The target was arylmalonate decarboxylase from Rhodospirillales. Its site comprised helical surfaces and adjoining loops, where aromatic and small nonpolar side chains lay among several arginines.

Target sequence: MIHPPRRWHPTHRVGLLSPSANPAVEPEMRHLLPHQAALHVARLPVMPNTTLEQRNAAYPAHVETALGAFGALALDAVIVGLTGPSYALPPQEDQALQDRLSAGAGRPVILAARAIAEALAALGRTRLLLFSPYPGWLTERAERYWSEAGLDLVQSFKVSDTFRAYDLTPEEVADGLAKLSPSPDCAVLISGTGAATLDAMEWMRARLGVPLLSSNIACAFAACRRLDLPASEAMRSCCPDLAGQLPRP

Starting design, a 70-residue minibinder with three helices: SDEDESPDEKAFVKLMAMLGEFYAKYGPPESGVSQEELAAKFEEFIEEAAEELGMTEDEVRERIRVAFNS

The binder's acidic N-terminal region faced target R141 and R144, and its first helix ran from target W137 past A88 to A57. Its second helix met target Q54, while its third helix and C-terminus reached target P85, Y134 and Y166. None of these binders was made or assayed, and all structures and outcomes were computed. Each variant was built on, and compared with, the best design so far, called the incumbent.

The edit F12E was predicted to loosen the binder's hold greatly. In the first helix, F12 had nestled among target A88, W137, L138 and R141. The variant could not be placed reliably, so its contacts were unknown, but a carboxylate probably suited this largely nonpolar pocket poorly.

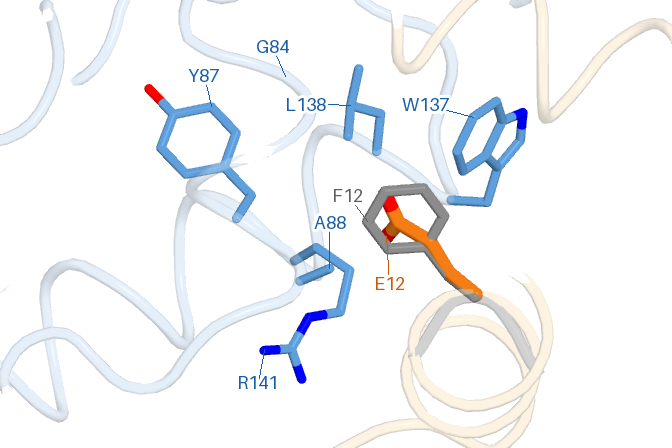
F12E overlaid on the earlier design's pose near target A88, W137, L138 and R141, with the old side chain gray, the new one orange and target residues blue. Only one of the repeated predictions is pictured each time, with dashes for its possible hydrogen bonds; only those that persist from model to model count as bonds in the text.

The expected effect of D8E/R63M on affinity was strongly beneficial. Both positions, in the first and third helices, lay against target W137 before and after. D8 had been close to the like charge of target E140, which E8 avoided, although binder E9 now approached it. Methionine offered the indole ring a flexible, uncharged partner, and binder F68 gained contact with target H62. Either edit could have been responsible, and both were carried forward in the new incumbent.

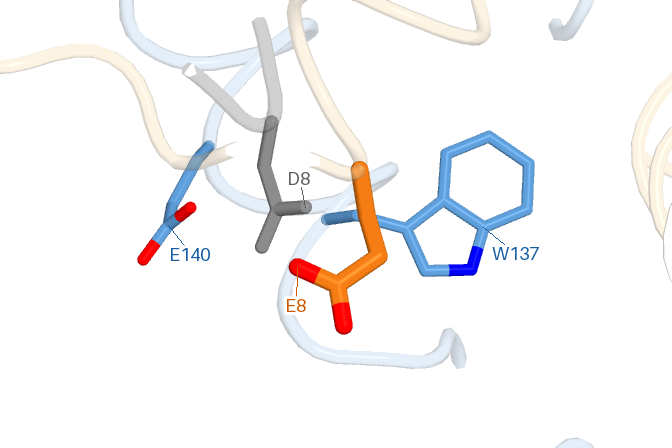
D8E beside target W137 and E140.

Judged against the incumbent, S6N/L38R brought a large reduction in predicted binding. In the N-terminal loop, N6 lost the hydrogen bond that serine had made to target E140. In the second helix, L38 had rested on target T51 and R55, whereas R38 only grazed R55, a like charge. Backbone hydrogen bonds from binder Y26 and G27 to that arginine also disappeared. The costs of the two edits could not be separated.

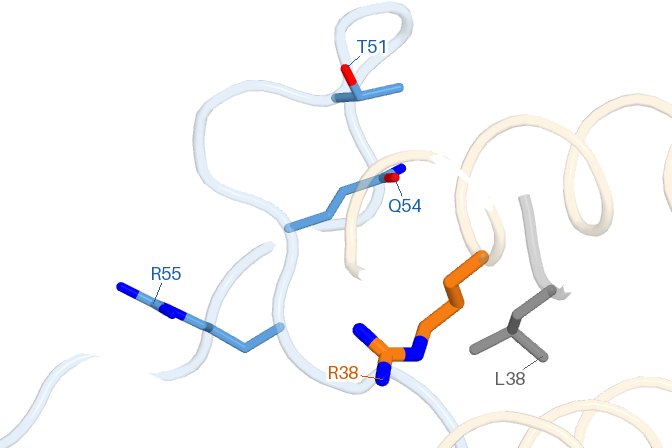
L38R with target T51, Q54 and R55.

With L38W in place, the binder was predicted to underperform the incumbent. Tryptophan stayed against target R55 but left T51, and binder Y26 lost its backbone hydrogen bond to the arginine. The bulky ring probably fitted this spot less well than leucine.

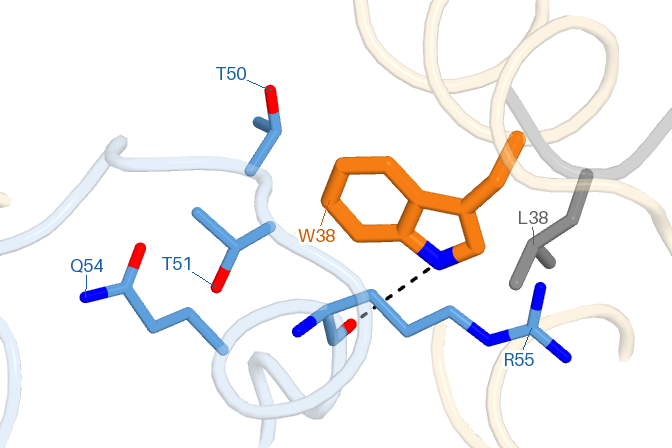
L38W with target T50, T51, Q54 and R55.

The change D4A/F42H gave a looser modelled hold. Loop position 4 only brushed target R144 with either side chain. In the second helix, F42 had leaned on target P48 and Q54, while the smaller, more polar histidine scarcely reached P48 and N49. Lost nonpolar packing was a plausible cause, though neither edit was tried alone.

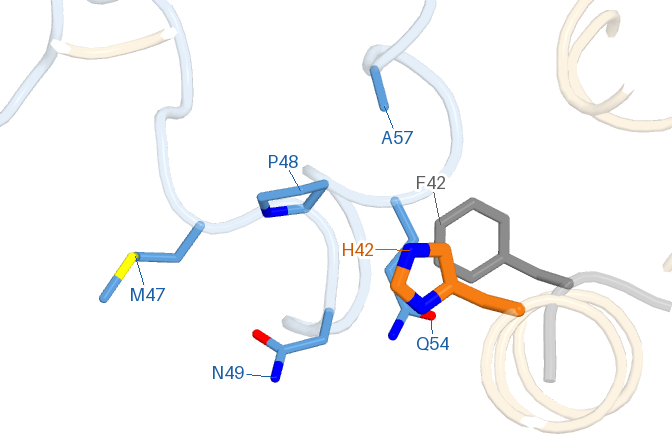
F42H near target P48, N49 and Q54.

The computed effect of A67M on affinity was severely detrimental. In the third helix, A67 had lightly touched target L82, G84 and P85. Methionine pressed against target P85, and binder Y23 and F68 gained contacts too. These gains did not explain the result, although a longer side chain may have crowded a close approach.

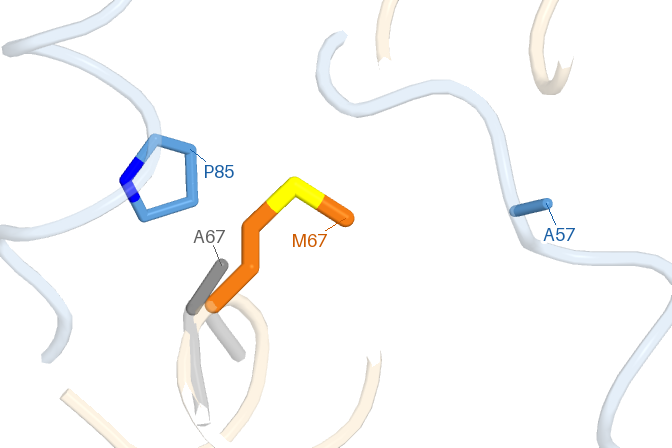
A67M beside target A57 and P85.

The predicted effect of L19M/F68L on binding, relative to the incumbent, was a steep reduction. Position 19, in the first helix, traded marginal contact with target A57 and A58 for marginal contact with H62. In the third helix, F68 had fitted against target Y59, H62 and P85, but leucine met only V46. Binder Y26 also lost its bond to target R55. Removing a ring from among other rings may have been costly, but its share was not isolated.

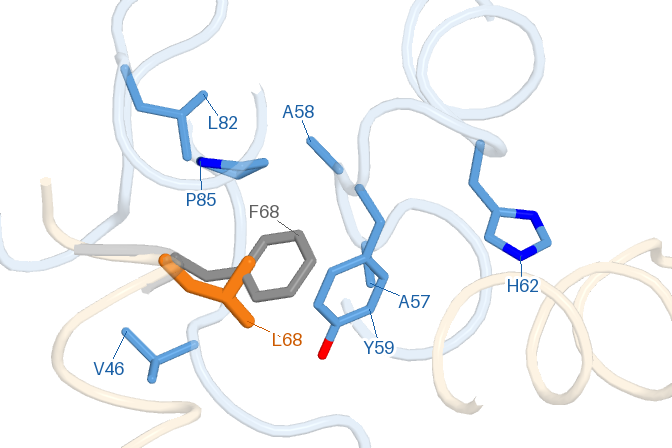
F68L among target V46, Y59, H62 and P85.

Carrying L38N, the binder fell short of the incumbent in predicted affinity. The short, polar asparagine made no lasting contact where leucine had covered target T51 and R55, and binder F42 and F68 parted from target Q54 and H62, respectively. Together with L38W, this suggested a preference for a medium-sized nonpolar side chain.

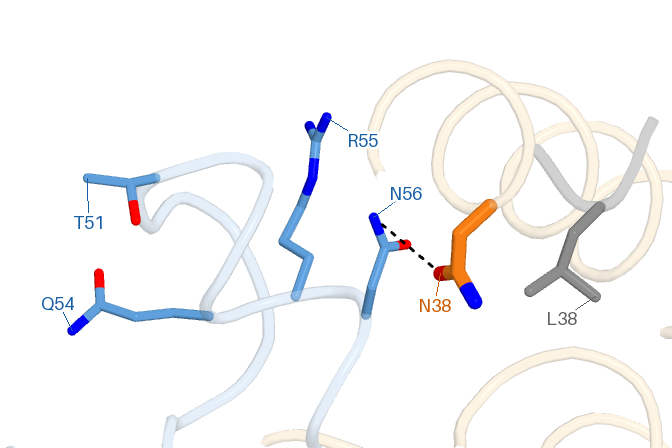
L38N near target T51, Q54, R55 and N56.

The edit E5L left the predicted grip much weaker. From the N-terminal loop, E5 had formed salt bridges with target R141 and R144. Leucine still lay along the latter but could pair with neither charge, which implied that packing alone was insufficient here.

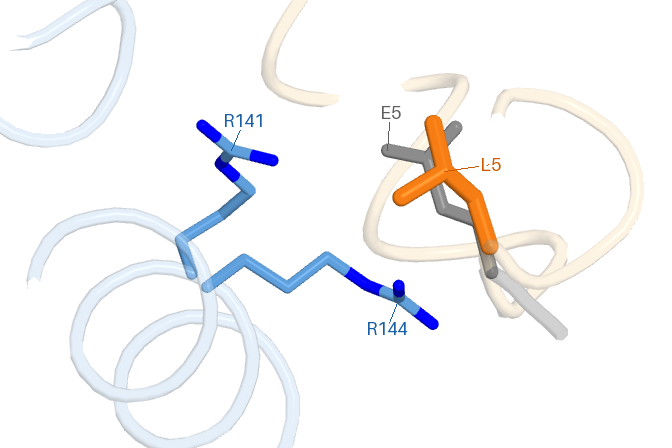
E5L with target R141 and R144.

For affinity, L19N was expected to be detrimental. Both side chains merely skimmed target A57 and A58, so direct contacts explained little. A polar amide may have suited these alanines less well, and the bond between binder Y26 and target R55 was again absent.

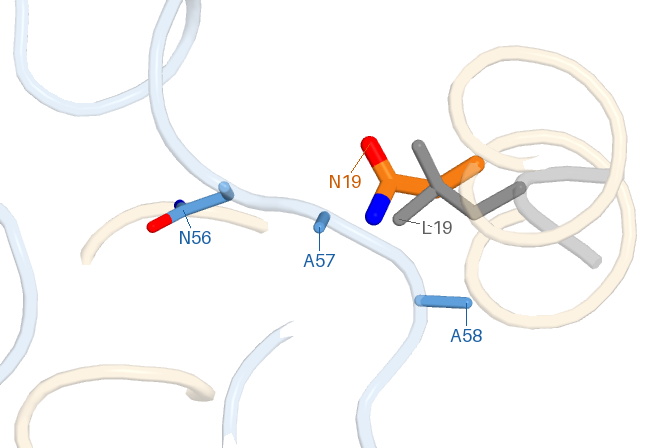
L19N beside target N56, A57 and A58.

Against the incumbent, the modelled effect of D4Q/E8Q was about neutral. Q4 made a backbone hydrogen bond to target R144, and Q8 remained against target W137. A negative charge at binder position 8 thus seemed dispensable, unless the edits offset each other. Neither was retained.

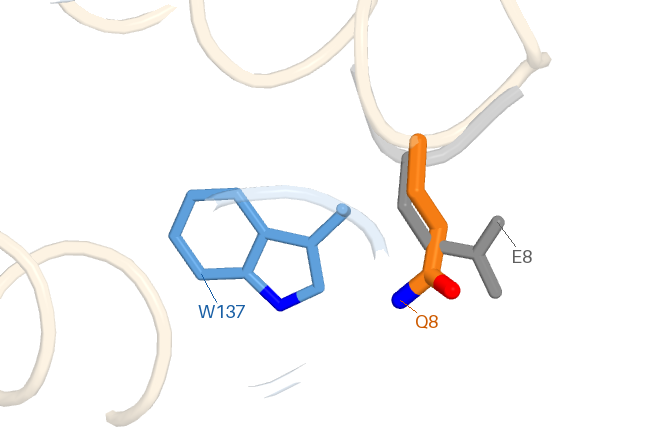
E8Q beside target W137.

With Q35N in place, the binder was predicted to outperform the incumbent. This second-helix position kept its contact with target T51, and the shorter amide added a hydrogen bond to target R55. Binder L19, Y23 and L38 also gained contacts with target A58, N56 and Q54, respectively. The new bond may have helped seat this side of the binder, and Q35N joined D8E/R63M in the incumbent.

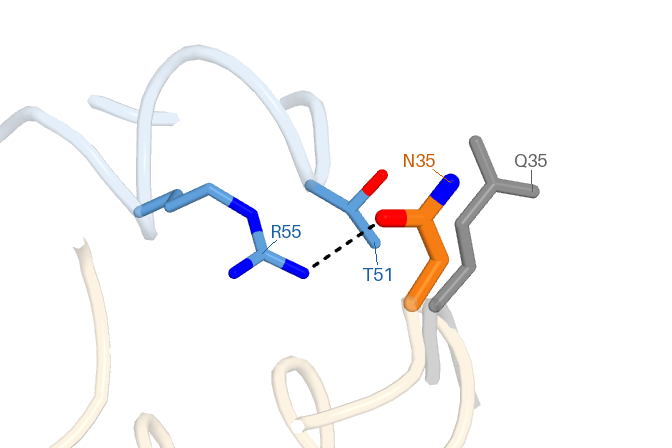
Q35N with target T51 and R55.

The change M16I made the computed hold far looser. Both side chains reached target A88 from the first helix, but binder L19 came away from target A57 and A58, and binder Y23 exchanged target N56 for P48. Isoleucine branches close to the backbone and may have shifted how the helix lay.

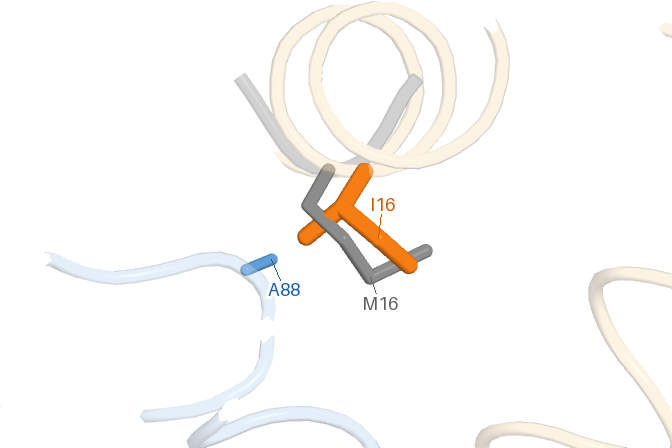
M16I beside target A88.

The predicted effect of A39L on affinity was unfavorable. In the second helix, A39 had just reached target T51 and Q54, whereas leucine settled against P48, N49 and T50. Meanwhile, binder L19 lost target A57 and A58, and binder Y23 traded target A61 for R55 and A57. The added bulk seemed to gain local contact at the expense of the neighboring helix.

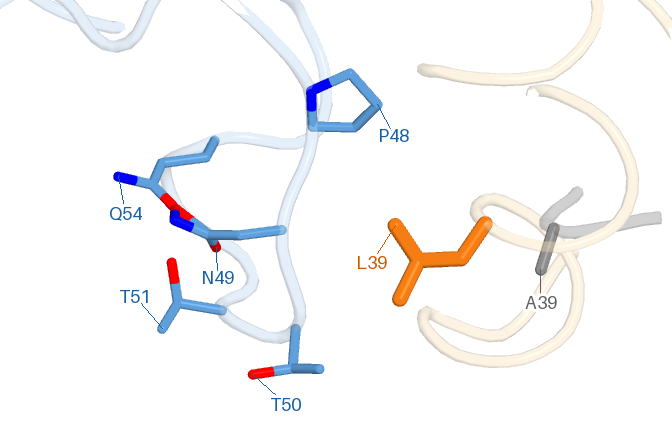
A39L near target P48, N49, T50, T51 and Q54.

Compared with the incumbent, E9Q/F12R sharply reduced predicted binding. E9 had formed a salt bridge with target R144, and F12 had filled the pocket beside target W137 and L138. No dependable pose emerged for the variant. Removing an acid and adding a cation near the target's arginines could both have hurt, as could losing the ring.

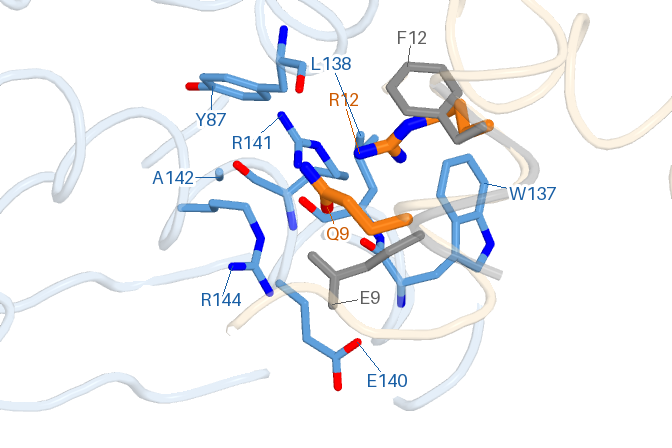
E9Q/F12R overlaid on the earlier design's pose near target W137, L138, E140, R141 and R144.

Bearing F12M/A39S, the binder fell far below the incumbent in modelled affinity. M12 retained target A88, W137 and R141 but missed L138. S39 gained a hydrogen bond to target Q54, while binder L19 again left target A57 and A58. An underfilled pocket would agree with the other variants at position 12, although A39S may have contributed.

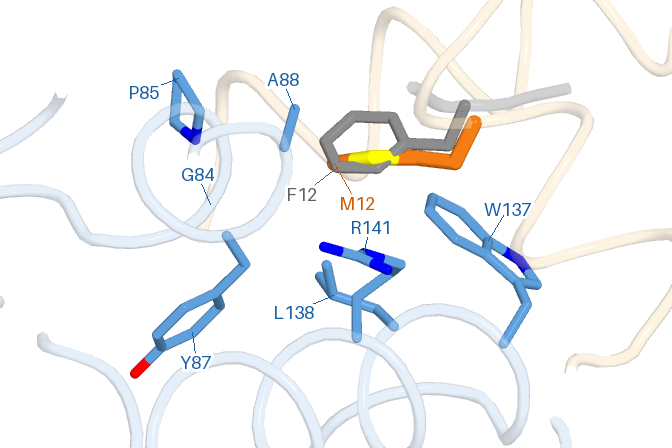
F12M among target A88, W137, L138 and R141.

The best design overall was D8E/Q35N/R63M, which had a confidently modelled interface and was predicted to bind far better than the start.

Final sequence: SDEDESPEEKAFVKLMAMLGEFYAKYGPPESGVSNEELAAKFEEFIEEAAEELGMTEDEVREMIRVAFNS

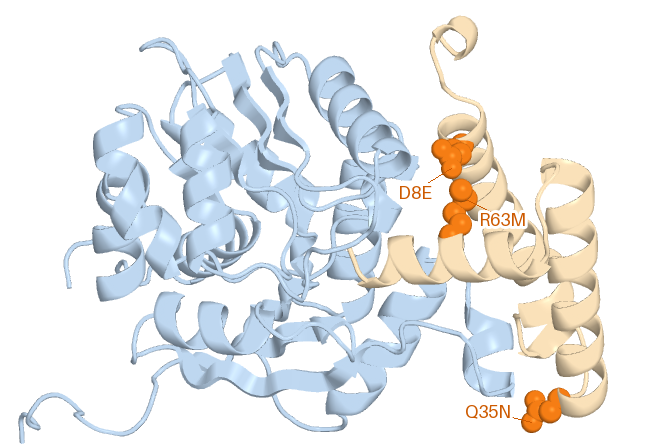
The final complex, with the target pale blue, the binder pale orange and the side chains of D8E/Q35N/R63M as orange spheres.

Taken together, the predictions favored phenylalanine at binder position 12, against target A88, W137 and L138, and an acid at position 5 facing the target's arginines. Nearby, they favored E8 and M63 as a pair on target W137, with glutamine apparently tolerated at 8. Around target T51 and R55 they preferred asparagine at 35 and leucine at 38, with the binder's backbone hydrogen bonds to that arginine intact. Methionine at 16 and leucine at 19 suited the target's alanines. Binder S6, E9, F42 and F68 appeared worth keeping, on evidence from paired edits only, while binder N69 and S70 formed hydrogen bonds to the target's loops but were never varied. The predictions disfavored charge at binder position 12, isoleucine at 16, polar side chains at 19 and 38, and extra bulk at 38, 39 or 67, even where that bulk added contacts.